# Fitting a minibinder to DNA-binding protein HU

The DNA-binding protein HU poses a problem of mixed chemistry. Along the strands and loop of this site, positively charged lysines and arginines lie among nonpolar isoleucines and alanines, so a binder meets charge and hydrophobic surface side by side.

Target sequence: MTKADIVNEIAKNTGIDKATVLKTVESFMDVVKDSLSKNENVYLRGFGSFIVKTRAQKTARNISKNTTIIIPAHSIPAFKPAKTFITQVRK

Starting minibinder, 89 residues: MSKREIFQEMAKIAEDMLDNQGIEDPDIEIVYDGIKGIVKHADLSTAAELIIFARILLDYVKTYIWEGYFALEAAKKRLLELIEEAKKQ

Predicted starting complex, target first:
Amino acid sequence: MTKADIVNEIAKNTGIDKATVLKTVESFMDVVKDSLSKNENVYLRGFGSFIVKTRAQKTARNISKNTTIIIPAHSIPAFKPAKTFITQVRK
Amino acid sequence: MSKREIFQEMAKIAEDMLDNQGIEDPDIEIVYDGIKGIVKHADLSTAAELIIFARILLDYVKTYIWEGYFALEAAKKRLLELIEEAKKQ
Repeated sequence: MTKADIVNEIAKNTGIDKATVLKTVESFMDVVKDSLSKNENVYLRGFGSFIVKTRAQKTARNISKNTTIIIPAHSIPAFKPAKTFITQVRK
Repeated sequence: MSKREIFQEMAKIAEDMLDNQGIEDPDIEIVYDGIKGIVKHADLSTAAELIIFARILLDYVKTYIWEGYFALEAAKKRLLELIEEAKKQ
């Protein structure tokens, strides 16, 4: 299912024209991205949370090539599904 | 199990996360490439290297299970078994 498929389903279910639905869906995604860029989580009760999580540095050595793999500490966006969402899918 | 076989199974787990689970994660790509690079020369690796890579990959697997990727429970179990196999090396 693509963004276009989601827009079509929303328009069908609500009676709102597809162009308005598309703009609204795109704006929703942009608002979420902007919030996480500011290190502010997004909480959607009954659906889930978009969060920023931190990852510690990871280090591993490749002795055969005499090299070291280093993944620096950084932040990453993530999605934590709500409990009711998890239950509905996990079946 | 051989060291090469242990690294090959870890590579398959990382590949499944990236290709079949649709996980877009540059950190897993780095670890995957590192594991694939070692497979060719796995007989030169130590047990400590096997365990370090397996634990790094296990940490990522646990994180994605927490996010709802429940199909990865099998990968978690397998990585724990591979760590025990690596300790025998």

Every structure here is computed, and each effect comes from comparing predictions rather than measurements. Each round mutates the parent, meaning the best design so far. Target residues are marked as HU's, and all others belong to the binder.

## The far end of helix 3

Will HU be bound less tightly after Y64W? No, about equally tightly in the prediction, so the parent stays. Either ring only grazes HU's R55. Nearby gains and losses may cancel: Y60, for example, trades packing against HU's K58 for HU's I71.

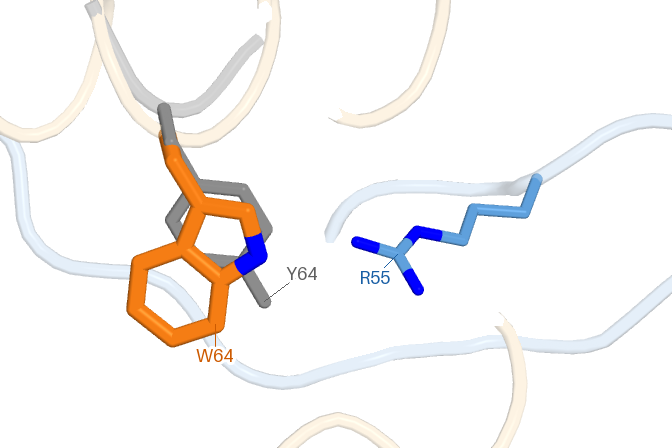
Y64W near HU's R55, with the old side chain gray, the new one orange and the target blue. Only one of the repeated predictions is pictured each time, with dashes for its possible hydrogen bonds; the text goes by what most predictions agree on, which may be fewer bonds.

How is binding affected by E67F? Negatively, according to the prediction. E67 forms a salt bridge with HU's K53, whereas the mutant cannot be placed reliably on the target. A rigid, bulky ring may fit poorly here.

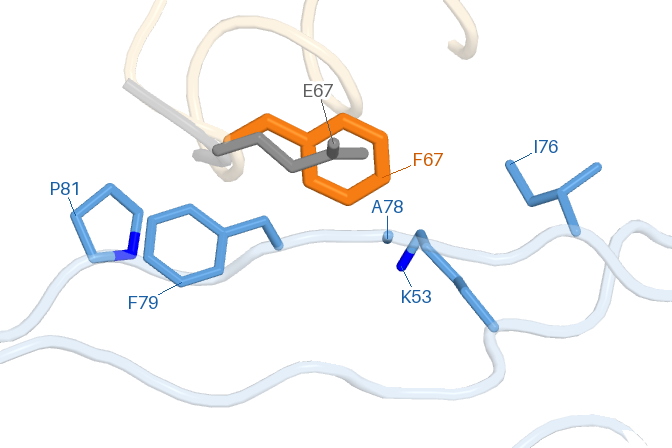
E67F with HU's K53, I76, A78, F79 and P81.

## Helix 3 and the loop before it

What is the expected effect of T46I? It is expected to diminish binding. The loop residue T46 only brushes HU's I63, and the mutant has no dependable pose, so contacts do not explain the loss.

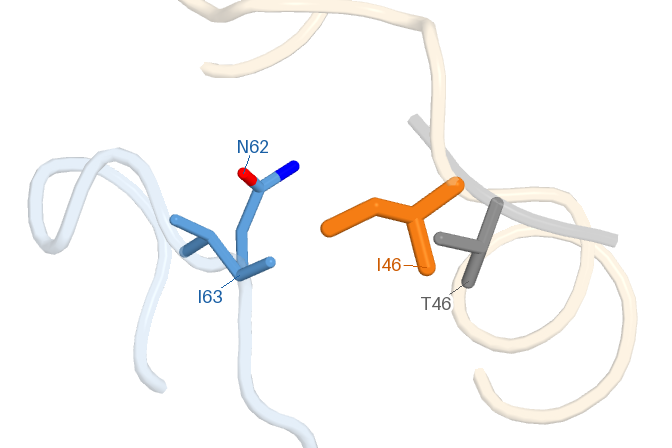
T46I beside HU's N62 and I63.

Does E49D outperform the parent? Yes, in predicted binding, and it is carried forward. E49 packs against HU's I63 and hydrogen-bonds to its backbone, while the shorter aspartate makes a salt bridge with HU's R61. L44 gains a backbone hydrogen bond to that arginine, and I38 and H41 settle against HU's I63 and S64, although F70 leaves HU's R90. The shorter acid may seat HU's loop more snugly.

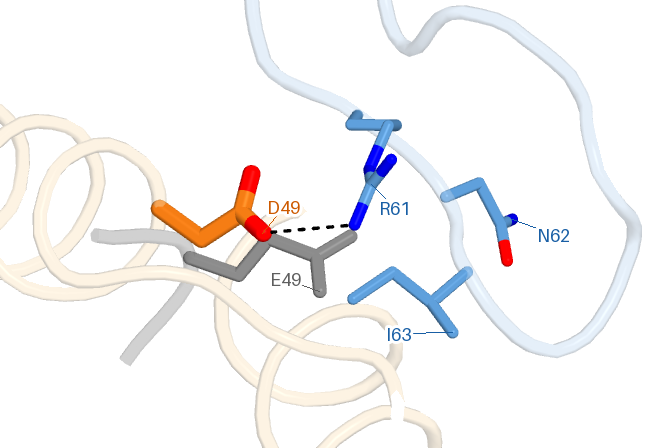
E49D with HU's R61, N62 and I63.

Will W66D loosen the hold on HU? No, modelled binding is about the same, and the parent keeps W66. Aspartate gives up tryptophan's packing against HU's I51 and K80, along with a backbone hydrogen bond to that lysine. A new backbone hydrogen bond between T63 and HU's K53 may compensate.

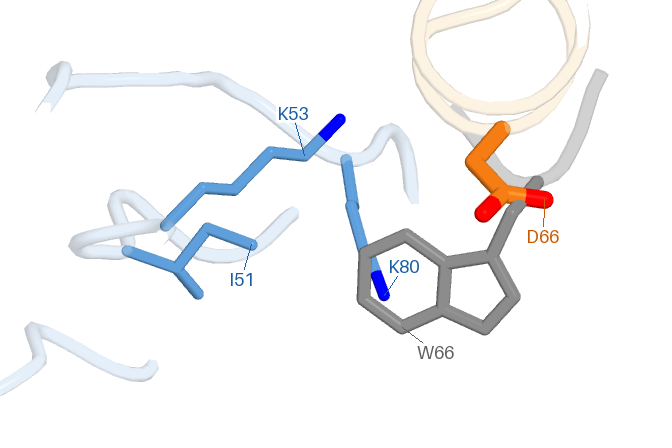
W66D with HU's I51, K53 and K80.

How does binding respond to E67R? Very negatively, in the prediction. The parent's glutamate pairs with HU's K53 and rests against HU's A78, but the mutant finds no convincing placement. Putting a positive charge beside the lysine probably turns attraction into repulsion.

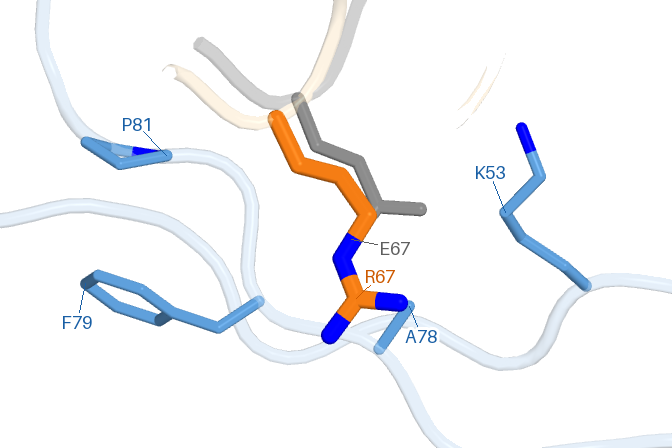
E67R with HU's K53, A78, F79 and P81.

## Around HU's R55 and K53

What should be expected of D25A? Much weaker predicted binding. The loop residue D25 forms a salt bridge with HU's R55, which alanine cannot do. The mutant's pose is uncertain, but the missing charge is a likely cause.

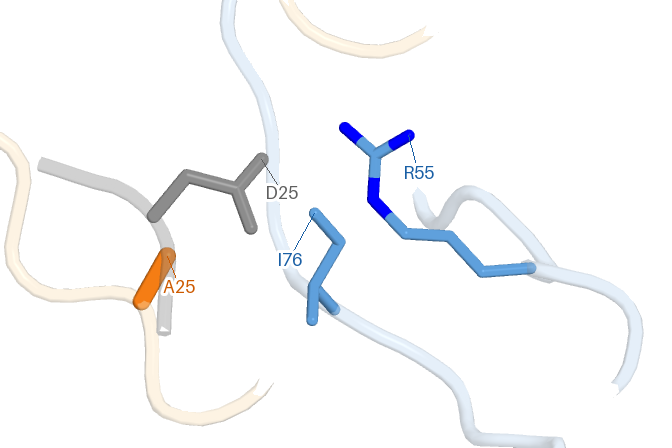
D25A near HU's R55 and I76.

Is it fair to say that D27E beats the parent? No, it is predicted to fall far short. In helix 2, D27 pairs with HU's R55, packs against HU's I71 and hydrogen-bonds to HU's H74. Glutamate keeps the charge yet yields no reliable pose, suggesting that this spot has little tolerance for an extra methylene group.

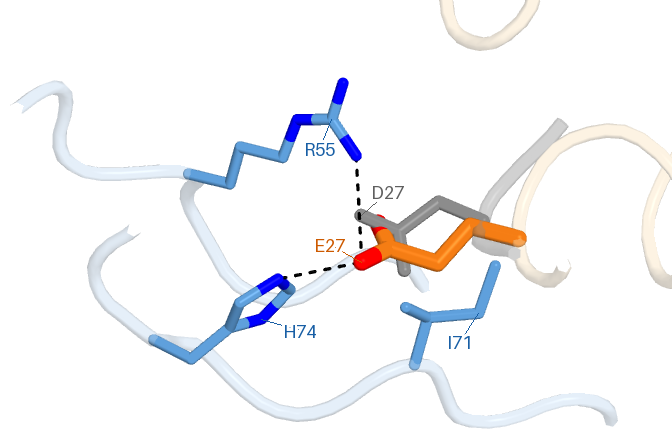
D27E among HU's R55, I71 and H74.

Will HU be held less tightly after Y64E? Yes, the prediction is for weaker binding. Where tyrosine hardly reaches HU's R55, glutamate forms a salt bridge, and T63 adds a hydrogen bond to the same arginine. W66, however, loses its packing against HU's I51. The new pairing may come at the expense of fit further along helix 3.

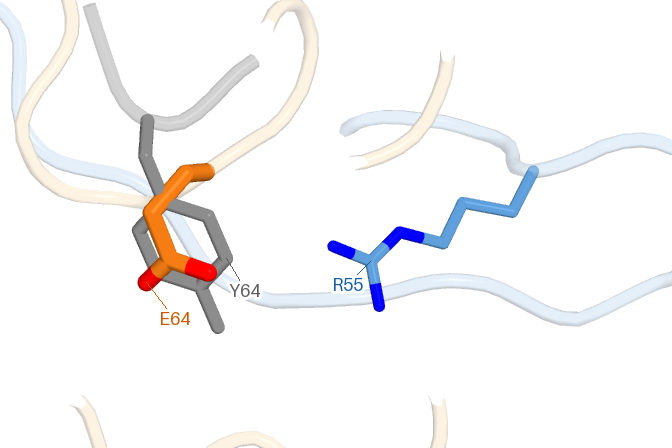
Y64E beside HU's R55, with the old binder laid onto the new pose.

How is binding affected by E67M? Positively, as modelled, and this variant becomes the parent. Methionine gives up the salt bridge with HU's K53 but still lies against HU's A78, while W66 gains packing against that lysine. A flexible, nonpolar chain apparently suits this spot better than either a charge or a rigid ring.

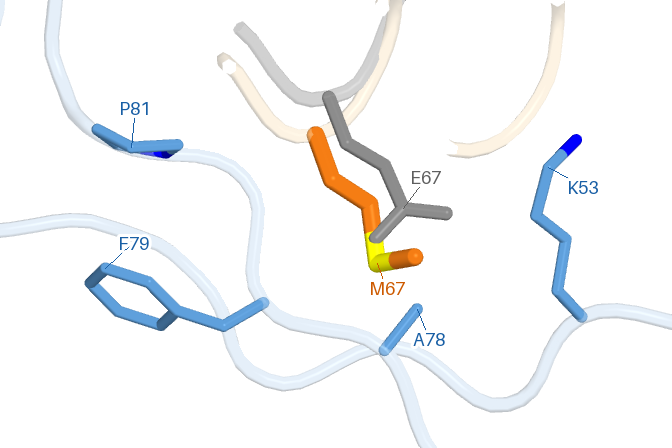
E67M with HU's K53, A78, F79 and P81.

What is the expected effect of D25L? It is expected to diminish binding sharply. The salt bridge to HU's R55 is again removed, and no trustworthy pose emerges. Since small and large nonpolar replacements both fare badly, the acid itself seems to matter.

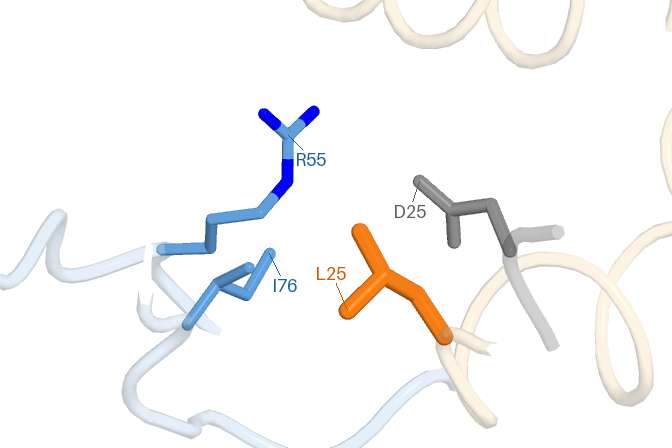
D25L near HU's R55 and I76.

## Around HU's R61 and I63

Does I38G outperform the parent? Yes, it is predicted to bind better and is carried forward. Removing this helix 2 side chain leaves position 38 scarcely touching HU's I63. F7 and D49 now pack against that isoleucine as L44 leaves it, and H41 hydrogen-bonds to HU's S64. Glycine usually costs helix stability, but here it may make room for HU's loop.

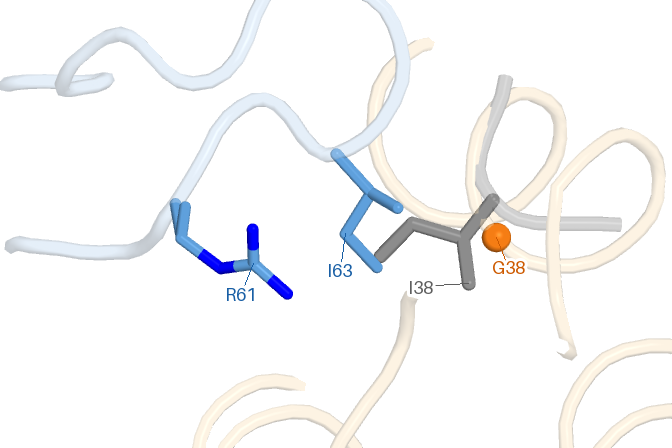
I38G with HU's R61 and I63.

Will HU be bound less tightly after D49Y? Yes, far less tightly in the prediction. Tyrosine packs against HU's R61 and I63 and hydrogen-bonds to their backbones, but the salt bridge to the arginine is gone. So are L44's backbone hydrogen bond to HU's R61 and F7's contact with HU's I63. Even a new pairing of D33 with HU's K65 apparently cannot repay these losses.

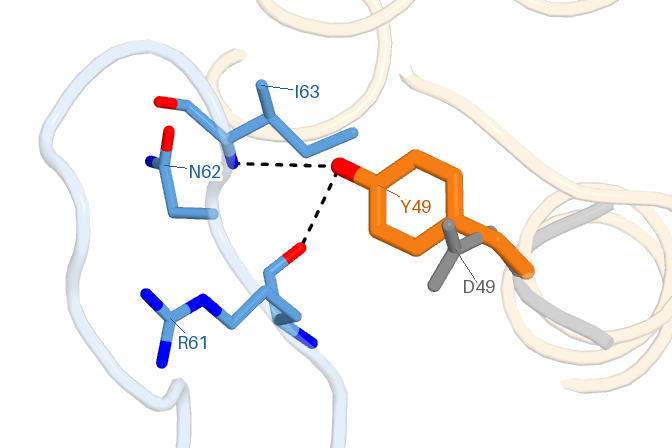
D49Y with HU's R61, N62 and I63.

How is binding affected by S45V? Hardly at all, as computed, so S45 stays. This loop serine skims HU's R61 and I63, while valine packs against the isoleucine. The added nonpolar contact seems to bring little net benefit.

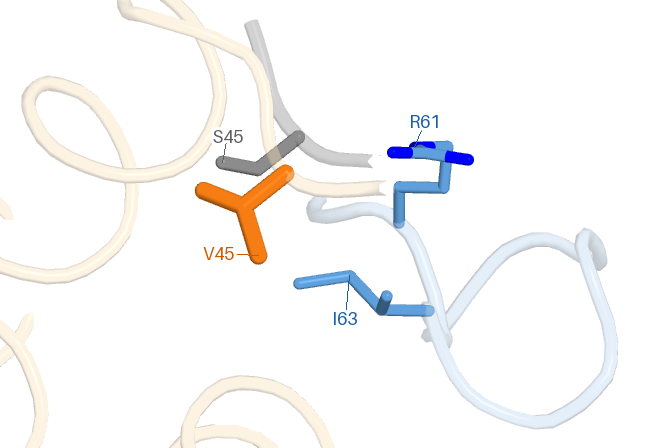
S45V beside HU's R61 and I63.

## Helix 3 along HU's strands

What should be expected of D59E? Essentially no change in predicted binding, and the parent stands. Either acid forms a salt bridge with HU's K58, whose flexible chain may absorb the difference in length. D27 loses packing against HU's I71, and Y60 against HU's K58, at no evident cost.

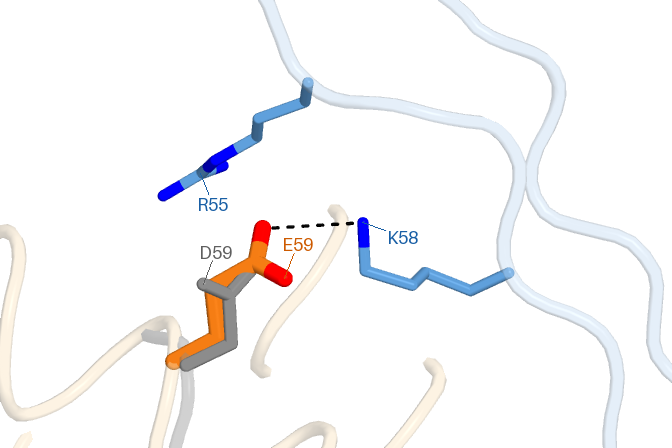
D59E with HU's R55 and K58.

Does W66D outperform a parent that now includes I38G+E67M? No, it is predicted to underperform. Here tryptophan packs against HU's I51, K53 and K80, whereas aspartate merely brushes HU's K80 and P81. The same mutation was neutral earlier. Perhaps the ring matters more once position 67 no longer pairs with HU's K53, though the two parents also differ at position 38.

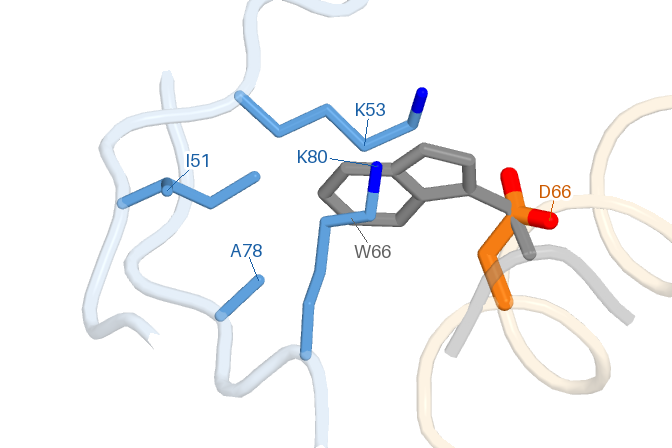
W66D with HU's I51, K53, A78 and K80.

Will D49F loosen the hold on HU? Yes, modelled binding is far weaker. Phenylalanine lies against HU's R61 and I63 but cannot form the salt bridge. As with tyrosine, F7 leaves HU's I63 and L44 loses its backbone hydrogen bond to HU's R61. Both results suggest that aromatic bulk is a poor substitute for a compact acid here.

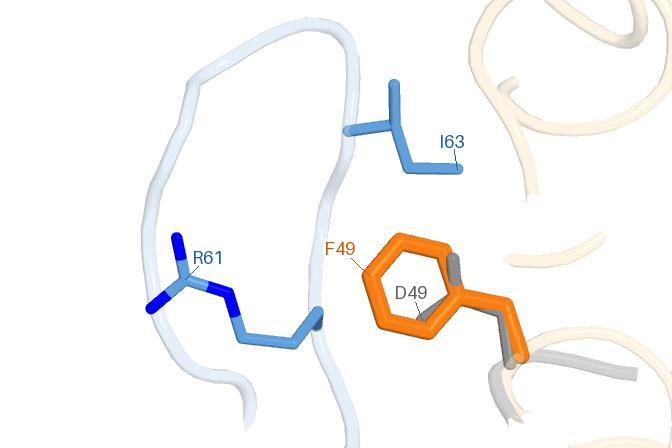
D49F with HU's R61 and I63.

## The whole interface

The best design in the series carries I38G+E49D+E67M. It ranks far above the start in predicted binding, and its interface is modelled with confidence.

Final sequence: MSKREIFQEMAKIAEDMLDNQGIEDPDIEIVYDGIKGGVKHADLSTAADLIIFARILLDYVKTYIWMGYFALEAAKKRLLELIEEAKKQ

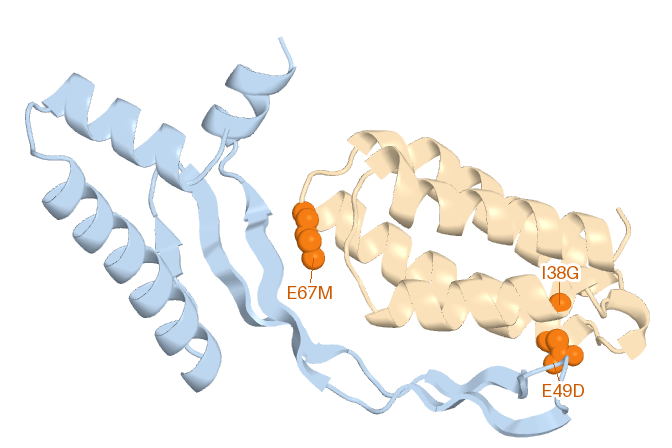
The final complex, with HU pale blue, the binder pale orange and the side chains that differ from the start as orange spheres.

The predictions favor short acids facing HU's arginines: D25 and D27 at HU's R55, and D49 at HU's R61. Position 59, opposite HU's K58, accepts either acid.

Around these charges, the favored surface is largely nonpolar. M67 supplies a flexible chain against HU's A78, and W66 a broad ring across HU's I51, K53 and K80. I30, I52, F53, I56, Y60 and F70 also pack against the target, though no round tests them. Beside HU's I63, glycine is preferred to isoleucine at position 38.

The predictions argue most strongly against nonpolar residues at binder position 25, a longer acid at 27, aromatic rings at 49 and arginine at 67. They also disfavor isoleucine at 46, glutamate at 64, phenylalanine at 67 and, in the final design, aspartate at 66.